The target is a pectinesterase inhibitor domain-containing protein from Mesangiospermae, possibly a single domain of it.

Target sequence: MSANASLEELGVIAVELALSNATYINWYISNKLLQEKGFDPYAKACLKDCHELYSDAIPELKDVLDDFKDKDYYKANIELSAAMEASTTCEDGYKERKGEVSPLAKEDNNFFQLCAIALAFTNMLH

Starting minibinder sequence: NILEELEKVLSILESVLSSIEESLEEAEKEESDEVTREQIRFLKEMISRMTYFKKLLKEEERKEQQ

Here is the predicted structure of the unmutated complex.
């Protein structure tokens, strides 16, 4: 197996992992966090924003998988970068108000890092 | 070079795996436990594949130096 074939296979796995992670976070927000009654109105609005961000990231990551099939690593890189912003934008919402503690800090960091891994493969293949 | 990038990626993967394993130990919900366990399995598989690929690249580099 050539080095590029192995890099592509690993890249696909990395994207699938990021997609699985985004799907989990999306479910976790809607089925657990938004069902809790302890969040103030600002924190709840942030959760709804984060839910929408991850809901949008899911189809973007599916498009990345299609780009890998087409060997369009430039387009995959752009789409991955867009999907990655779900985590940073989600966290930025919490940071805009002093005293707010993100209930998703660990999850957002994990997703960010998984997307960074996938990006590294697009760069190695590019 | 590719070997340096793979080492960086492996380090990140191990950090994410530890983070998710810590979350599983704190989890109390059965549905989230199954999805989280699948993520852990997936991460361990990727680490294994990357470790093997890194080994192959190191061996190829060694042969070229002979």
């Amino acid at each position: 197996m050539s080095a590029n074939a192995s890099l592509e296979e690993l890249g696909v796995i990395a994207v699938e992992l990021a997609l699985s992670n985004a799907t989990y976070i999306n479910w976790y927000i809607s089925n657990k966090l938004l069902q809790e009654k302890g969040f103030d109105p600002y924190a709840k609005a942030c959760l709804k924003d984060c839910h929408e961000l991850y809901s949008d990231a899911i189809p973007e990551l599916k498009d990345v998988l299609d780009d890998f099939k087409d060997k369009d690593y430039y387009k995959a890189n752009i789409e991955l970068s867009a999907a990655m912003e779900a985590s940073t934008t989600c966290e930025d919402g919490y940071k805009e108000r002093k005293g707010e503690v993100s209930p998703l800090a660990k999850e957002d960091n994990n997703f960010f890092q998984l997307c960074a891994i996938a990006l590294a493969f697009t760069n190695m293949l590019h | 070079n590719i070997l340096e990038e793979l080492e960086k990626v492996l380090s990140i993967l191990e950090s994410v795996l530890s983070s998710i394993e810590e979350s599983l130990e704190e989890a109390e919900k059965e549905e989230s436990d199954e999805v989280t366990r699948e993520q852990i399995r997936f991460l361990k598989e990727m680490i294994s594949r990357m470790t093997y690929f890194k080994k192959l690249l190191k061996e190829e580099e060694r042969k070229e130096q002979q």

All structures and outcomes here are computed predictions, not laboratory measurements.

## Variant 1: K29Y and F53I

Binder K29, in helix 1, had no consistent target contact, while F53, in helix 2, lay against target A3, S6, L7 and L10. The variant scored far below the starting design and could not be placed reliably on the target. Isoleucine may have covered that patch less well than a broad ring, but the substitutions were not tested separately.

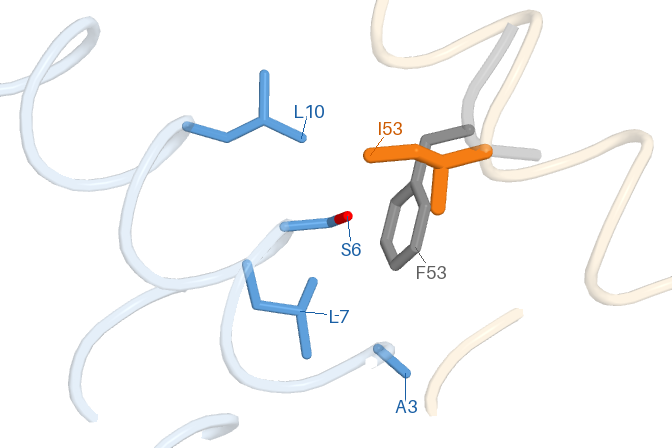
F53I beside target A3, S6, L7 and L10, with the old side chain gray, the new one orange and target residues blue. Throughout, dashed lines are the polar contacts of just the one model drawn; a bond that most other predictions lack is treated as absent in the text.

## Variant 2: I2W and S19L

In binder helix 1, I2 touched target L7, and S19 rested against target K106 and hydrogen-bonded to N110. The calculation strongly disfavored the pair, leaving the binding mode uncertain. Leucine cannot make serine's side-chain hydrogen bond, and tryptophan may have been too bulky. Either could have been responsible.

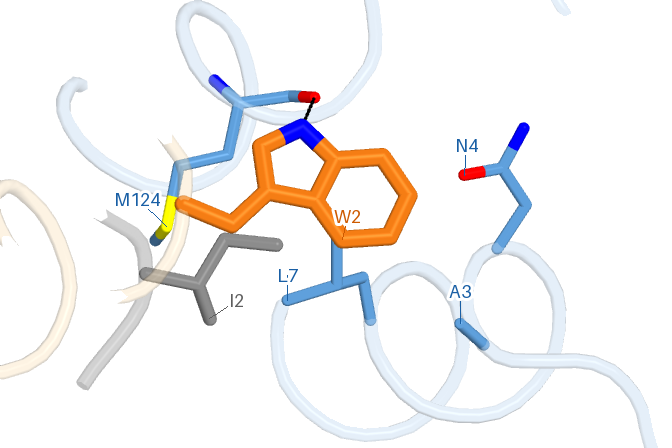
I2W near target A3, N4, L7 and M124.

## Variant 3: M46F

Binder M46, midway along helix 2, contacted target I13, A14 and F121. Predicted affinity rose sharply with phenylalanine. F46 kept those partners and added target L10 and L17, suggesting that a rigid ring filled this hydrophobic surface better than a slender, flexible chain. This became the best design so far.

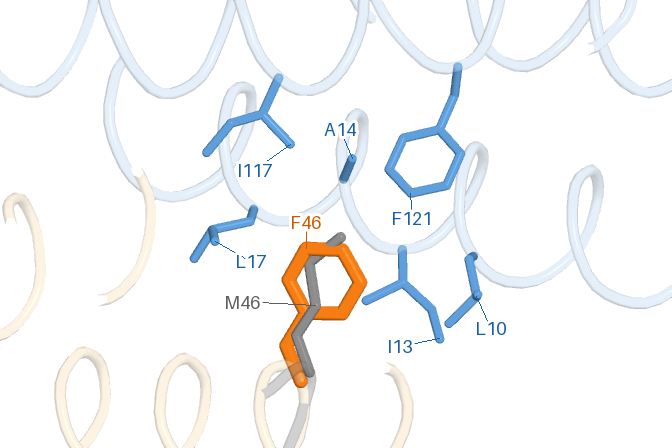
M46F among target L10, I13, A14, L17, I117 and F121.

## Variant 4: Q39D

Binder Q39, in helix 2, leaned on target Y24. The variant was far inferior by the score to the M46F design. D39 only grazed target S20, and binder E26, F42 and L43 lost their contacts with target K106, E16 and L17, respectively. The shorter, charged side chain apparently could not reach the tyrosine in this arrangement.

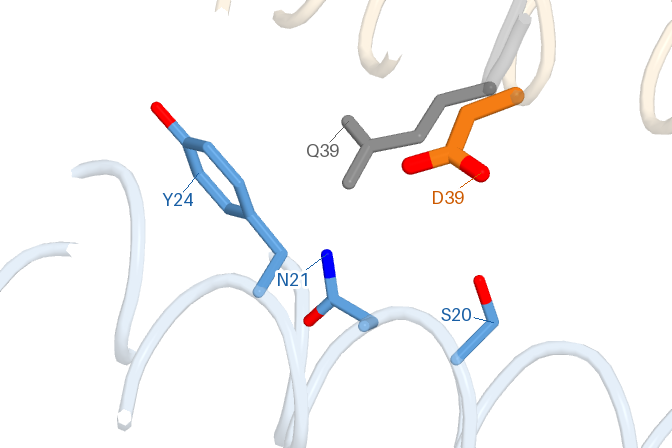
Q39D near target S20, N21 and Y24.

## Variant 5: E5D

Binder E5, early in helix 1, lay against target M124. Aspartate was predicted to be damaging. D5 still touched M124, but binder F42 lost target E16 and binder R49 lost target I13. With the charge unchanged, the shorter reach or weaker helix preference of aspartate may have unsettled the fit.

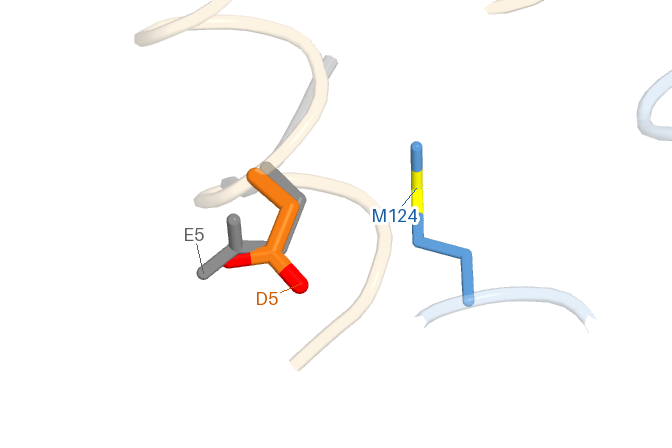
E5D beside target M124.

## Variant 6: E5G

Here binder E5, the neighbor of target M124, was replaced by glycine. Predicted affinity fell steeply. G5 hardly reached M124, binder S23 lost its hydrogen bond to target K106, and binder F42 again lost target E16. Both substitutions suggested a preference for a longer, helix-friendly residue here.

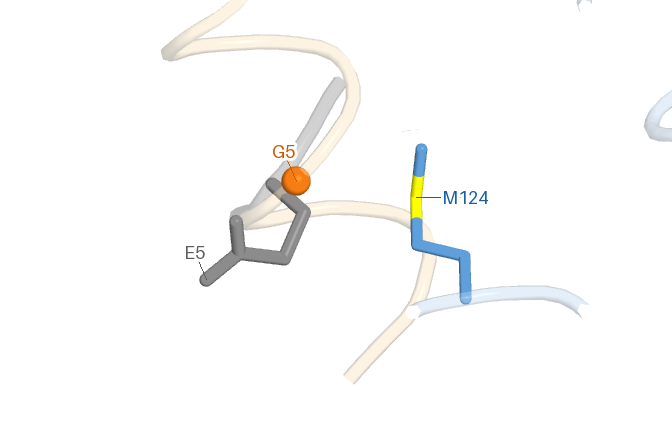
E5G beside target M124.

## Variant 7: V35A

Binder V35, near the start of helix 2, contacted target Y24. The calculation rated alanine about the same. A35 still met Y24, and binder Q39 gained a hydrogen bond to target N21, so valine's extra bulk seemed dispensable. The best design so far kept V35.

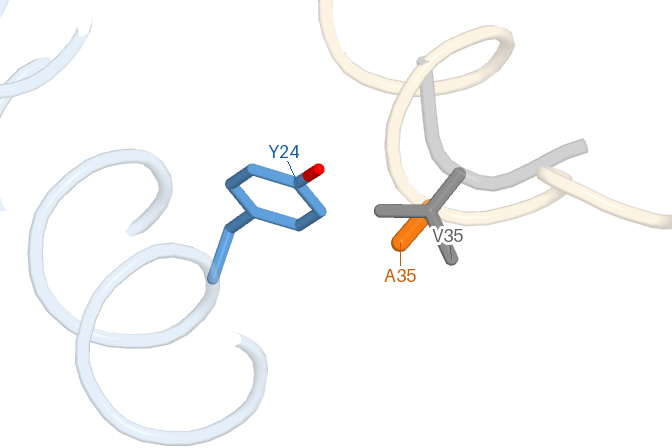
V35A next to target Y24.

## Variant 8: Q39D and F53Y

Binder Q39 touched target Y24, and binder F53 covered target A3, S6, L7 and L10. Replacing both was predicted to be very damaging, and no dependable complex emerged. A tyrosine hydroxyl might suit that mostly nonpolar patch poorly, but Q39D alone had already scored far lower, so the part played by F53Y was unclear.

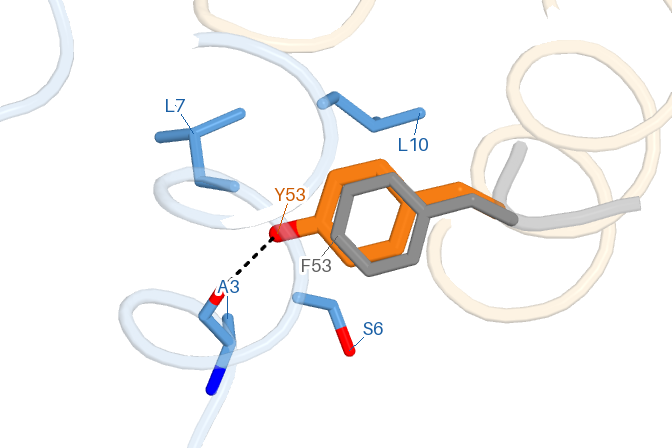
F53Y near target A3, S6, L7 and L10.

## Variant 9: I12V

Binder I12, in helix 1, sat against target Q113 and I117. Valine was predicted to be tolerated, with no real change. V12 kept both contacts, presumably because it is still branched and nonpolar. The substitution was not carried forward.

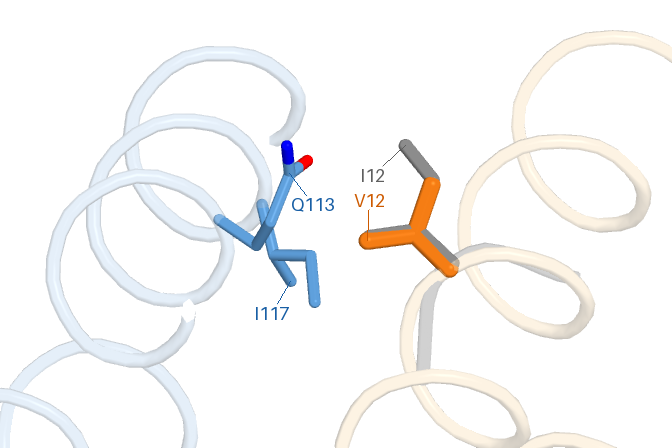
I12V against target Q113 and I117.

## Variant 10: R49G

Binder R49, in helix 2, formed a salt bridge with target E9 and lay along target I13. The variant scored far below the best design so far. G49 made no lasting target contact. The likely costs were the lost charge pair, the lost nonpolar contact and a more flexible helix.

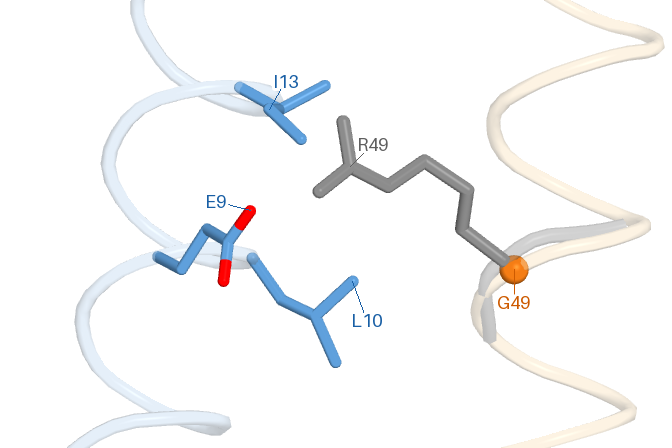
R49G near target E9, L10 and I13.

## Variant 11: L6F and E26L

In binder helix 1, L6 contacted target F121 and M124, and E26 formed a salt bridge with target K106. The pair was disfavored by the calculation. F6 reached target L7 and L10 and kept M124 but lost F121, while L26 found no regular partner. Either the redirected hydrophobic contact or the missing salt bridge could explain the decline.

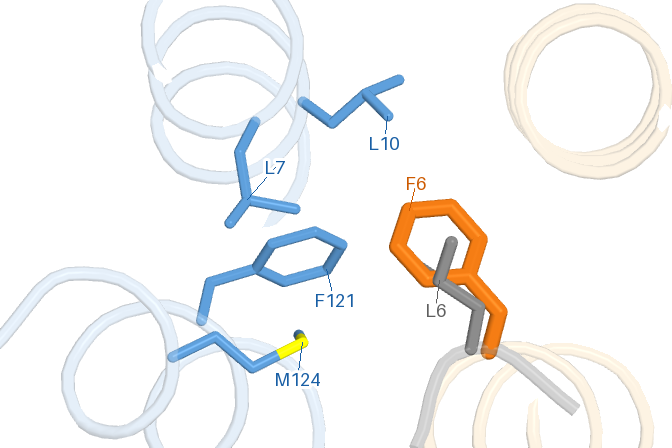
L6F among target L7, L10, F121 and M124.

## Variant 12: L6W and V9S

Binder L6 touched target F121 and M124, and binder V9, one turn along, touched target I117 and F121. Predicted affinity fell heavily. W6 added target L7 and L10, but S9 only brushed I117. Binder E5 also lost target M124, and binder M50 lost target L10 and F121. The large ring may have displaced its neighbors, or serine may have left the hydrophobic surface poorly covered.

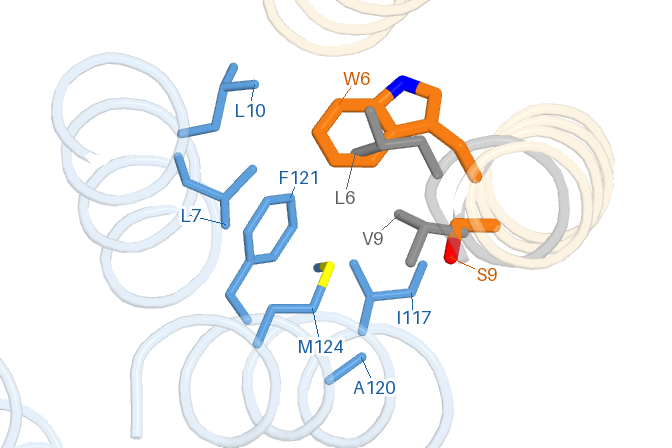
L6W and V9S near target L7, L10, I117, A120, F121 and M124.

## Variant 13: E26D

Binder E26, late in helix 1, was paired with target K106. Aspartate scored about level with the best design so far. D26 preserved the salt bridge, although binder S23 lost its hydrogen bond to the same lysine. Either acid seemed able to reach this flexible partner, and E26 was retained.

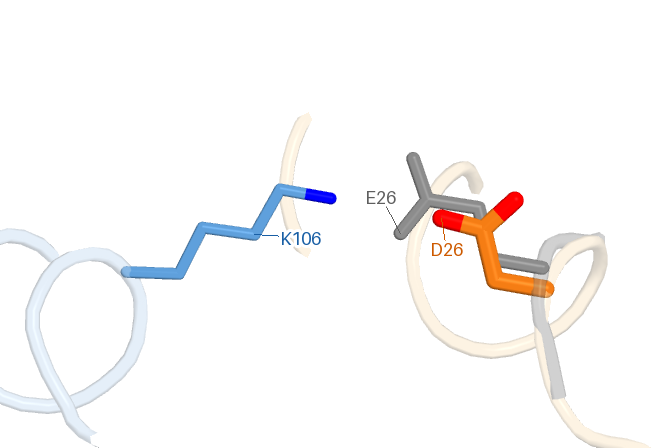
E26D beside target K106.

## Variant 14: L13N and Q39D

Binder L13, in helix 1, contacted target I117, and binder Q39 contacted target Y24. The variant was far superior by the score and became the best design so far, carrying both substitutions along with F46.

The binder shifted on the target. N13 scarcely touched I117, while D39 hydrogen-bonded to target Y24 and nestled against Y24 and W27. Binder V35 moved from Y24 to W27, binder E38 also reached W27, and binder I2 gained target M124. Binder F42 left target I13 and E16.

Q39D alone had been strongly disfavored, so its value depended on context. Replacing the leucine may have let helix 2 settle where aspartate could reach the tyrosine, but L13N was never tested alone.

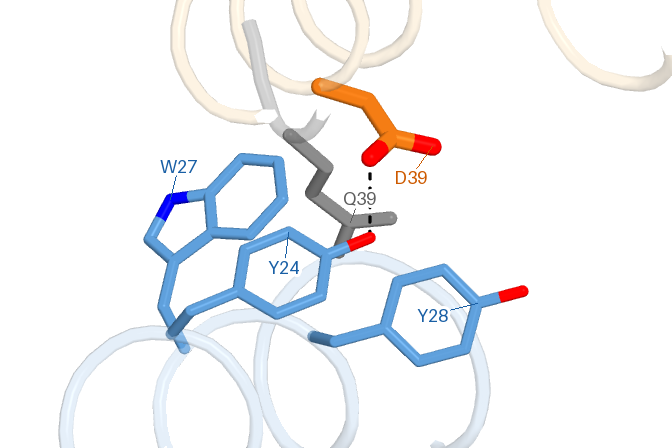
Q39D near target Y24, W27 and Y28, with the old binder laid onto the new pose.

## Variant 15: I12T

In the shifted pose, binder I12 still lay against target Q113 and I117. Threonine was strongly disfavored, and the prediction gave no trustworthy placement. The similarly sized valine had been tolerated, albeit in the earlier pose, which pointed to the polar hydroxyl as the likely problem.

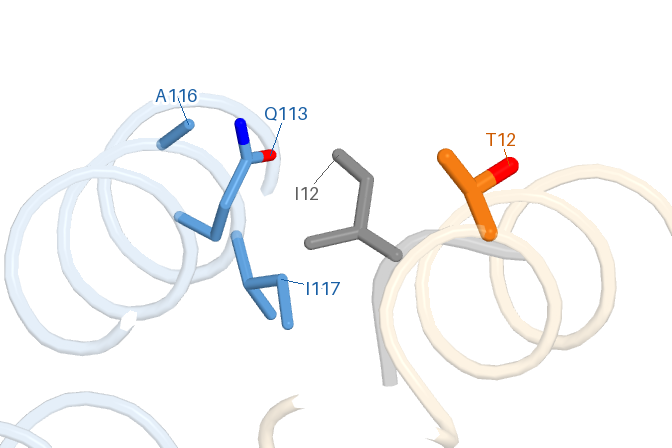
I12T near target Q113, A116 and I117.

## Variant 16: I2Y and L6I

Binder I2 touched target M124, and binder L6 touched target F121 and M124. The variant scored far below the best design so far, with its position on the target unresolved. A larger ring or altered branching may have spoiled the fit at this end of helix 1, but the effects could not be separated.

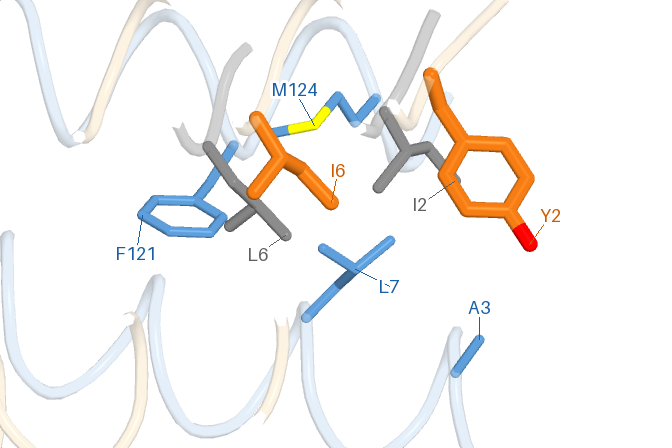
I2Y and L6I near target A3, L7, F121 and M124.

## Variant 17: F46H

Since the shift, binder F46 had rested against target L17, S20, N21 and L114. Histidine left predicted affinity essentially unchanged. H46 kept L17 and N21 but lost S20 and L114. The site was now partly polar, which may explain why a smaller, polar ring was tolerated. F46 was kept.

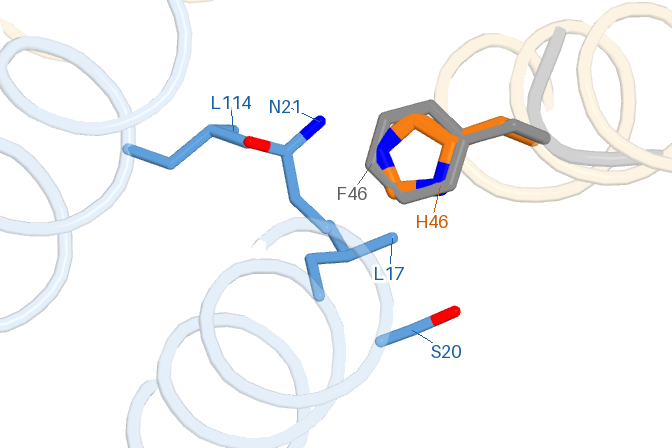
F46H among target L17, S20, N21 and L114.

## The final design

The overall best was variant 14, combining L13N, Q39D and M46F. It scored far above the starting design and had a confidently predicted interface.

Final sequence: NILEELEKVLSINESVLSSIEESLEEAEKEESDEVTREDIRFLKEFISRMTYFKKLLKEEERKEQQ

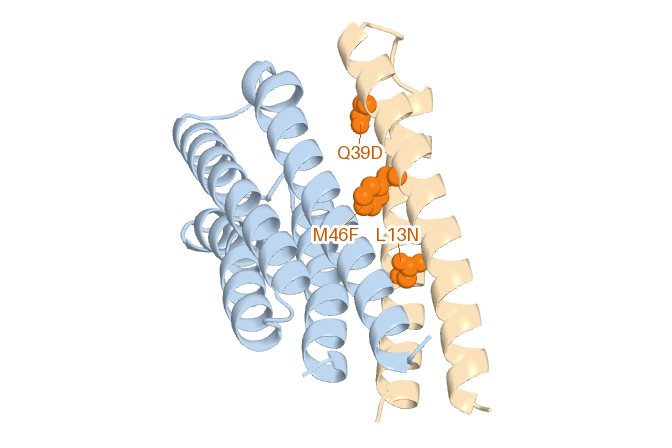
The final complex, with the target pale blue, the binder pale orange and side chains that differ from the start as orange spheres.

## What the predictions favor

Along binder helix 1, the predictions favored aliphatic side chains at L6, V9 and I12, covering target I117, F121 and M124. Position 12 accepted valine in the earlier pose but not threonine in the later one, and position 5 preferred glutamate to aspartate or glycine. Farther along, binder S19 hydrogen-bonded to target N110, while E22, S23 and E26 engaged target K106. Either acid served at position 26.

On binder helix 2, a ring was favored at position 46, with histidine matching phenylalanine in the final pose. Binder M50 and F53 covered the hydrophobic surface around target L17. Binder R49, costly to replace with glycine in the earlier pose, ended up against target L17 and hydrogen-bonded to S20. Binder D39 met target Y24 and W27, but was favored only together with N13.

The calculations argued against glycine at binder positions 5 and 49 and against Q39D on its own. Variants with aromatic residues at binder positions 2 or 6, or without F53, were also disfavored, though each carried a second substitution that may have been the cause.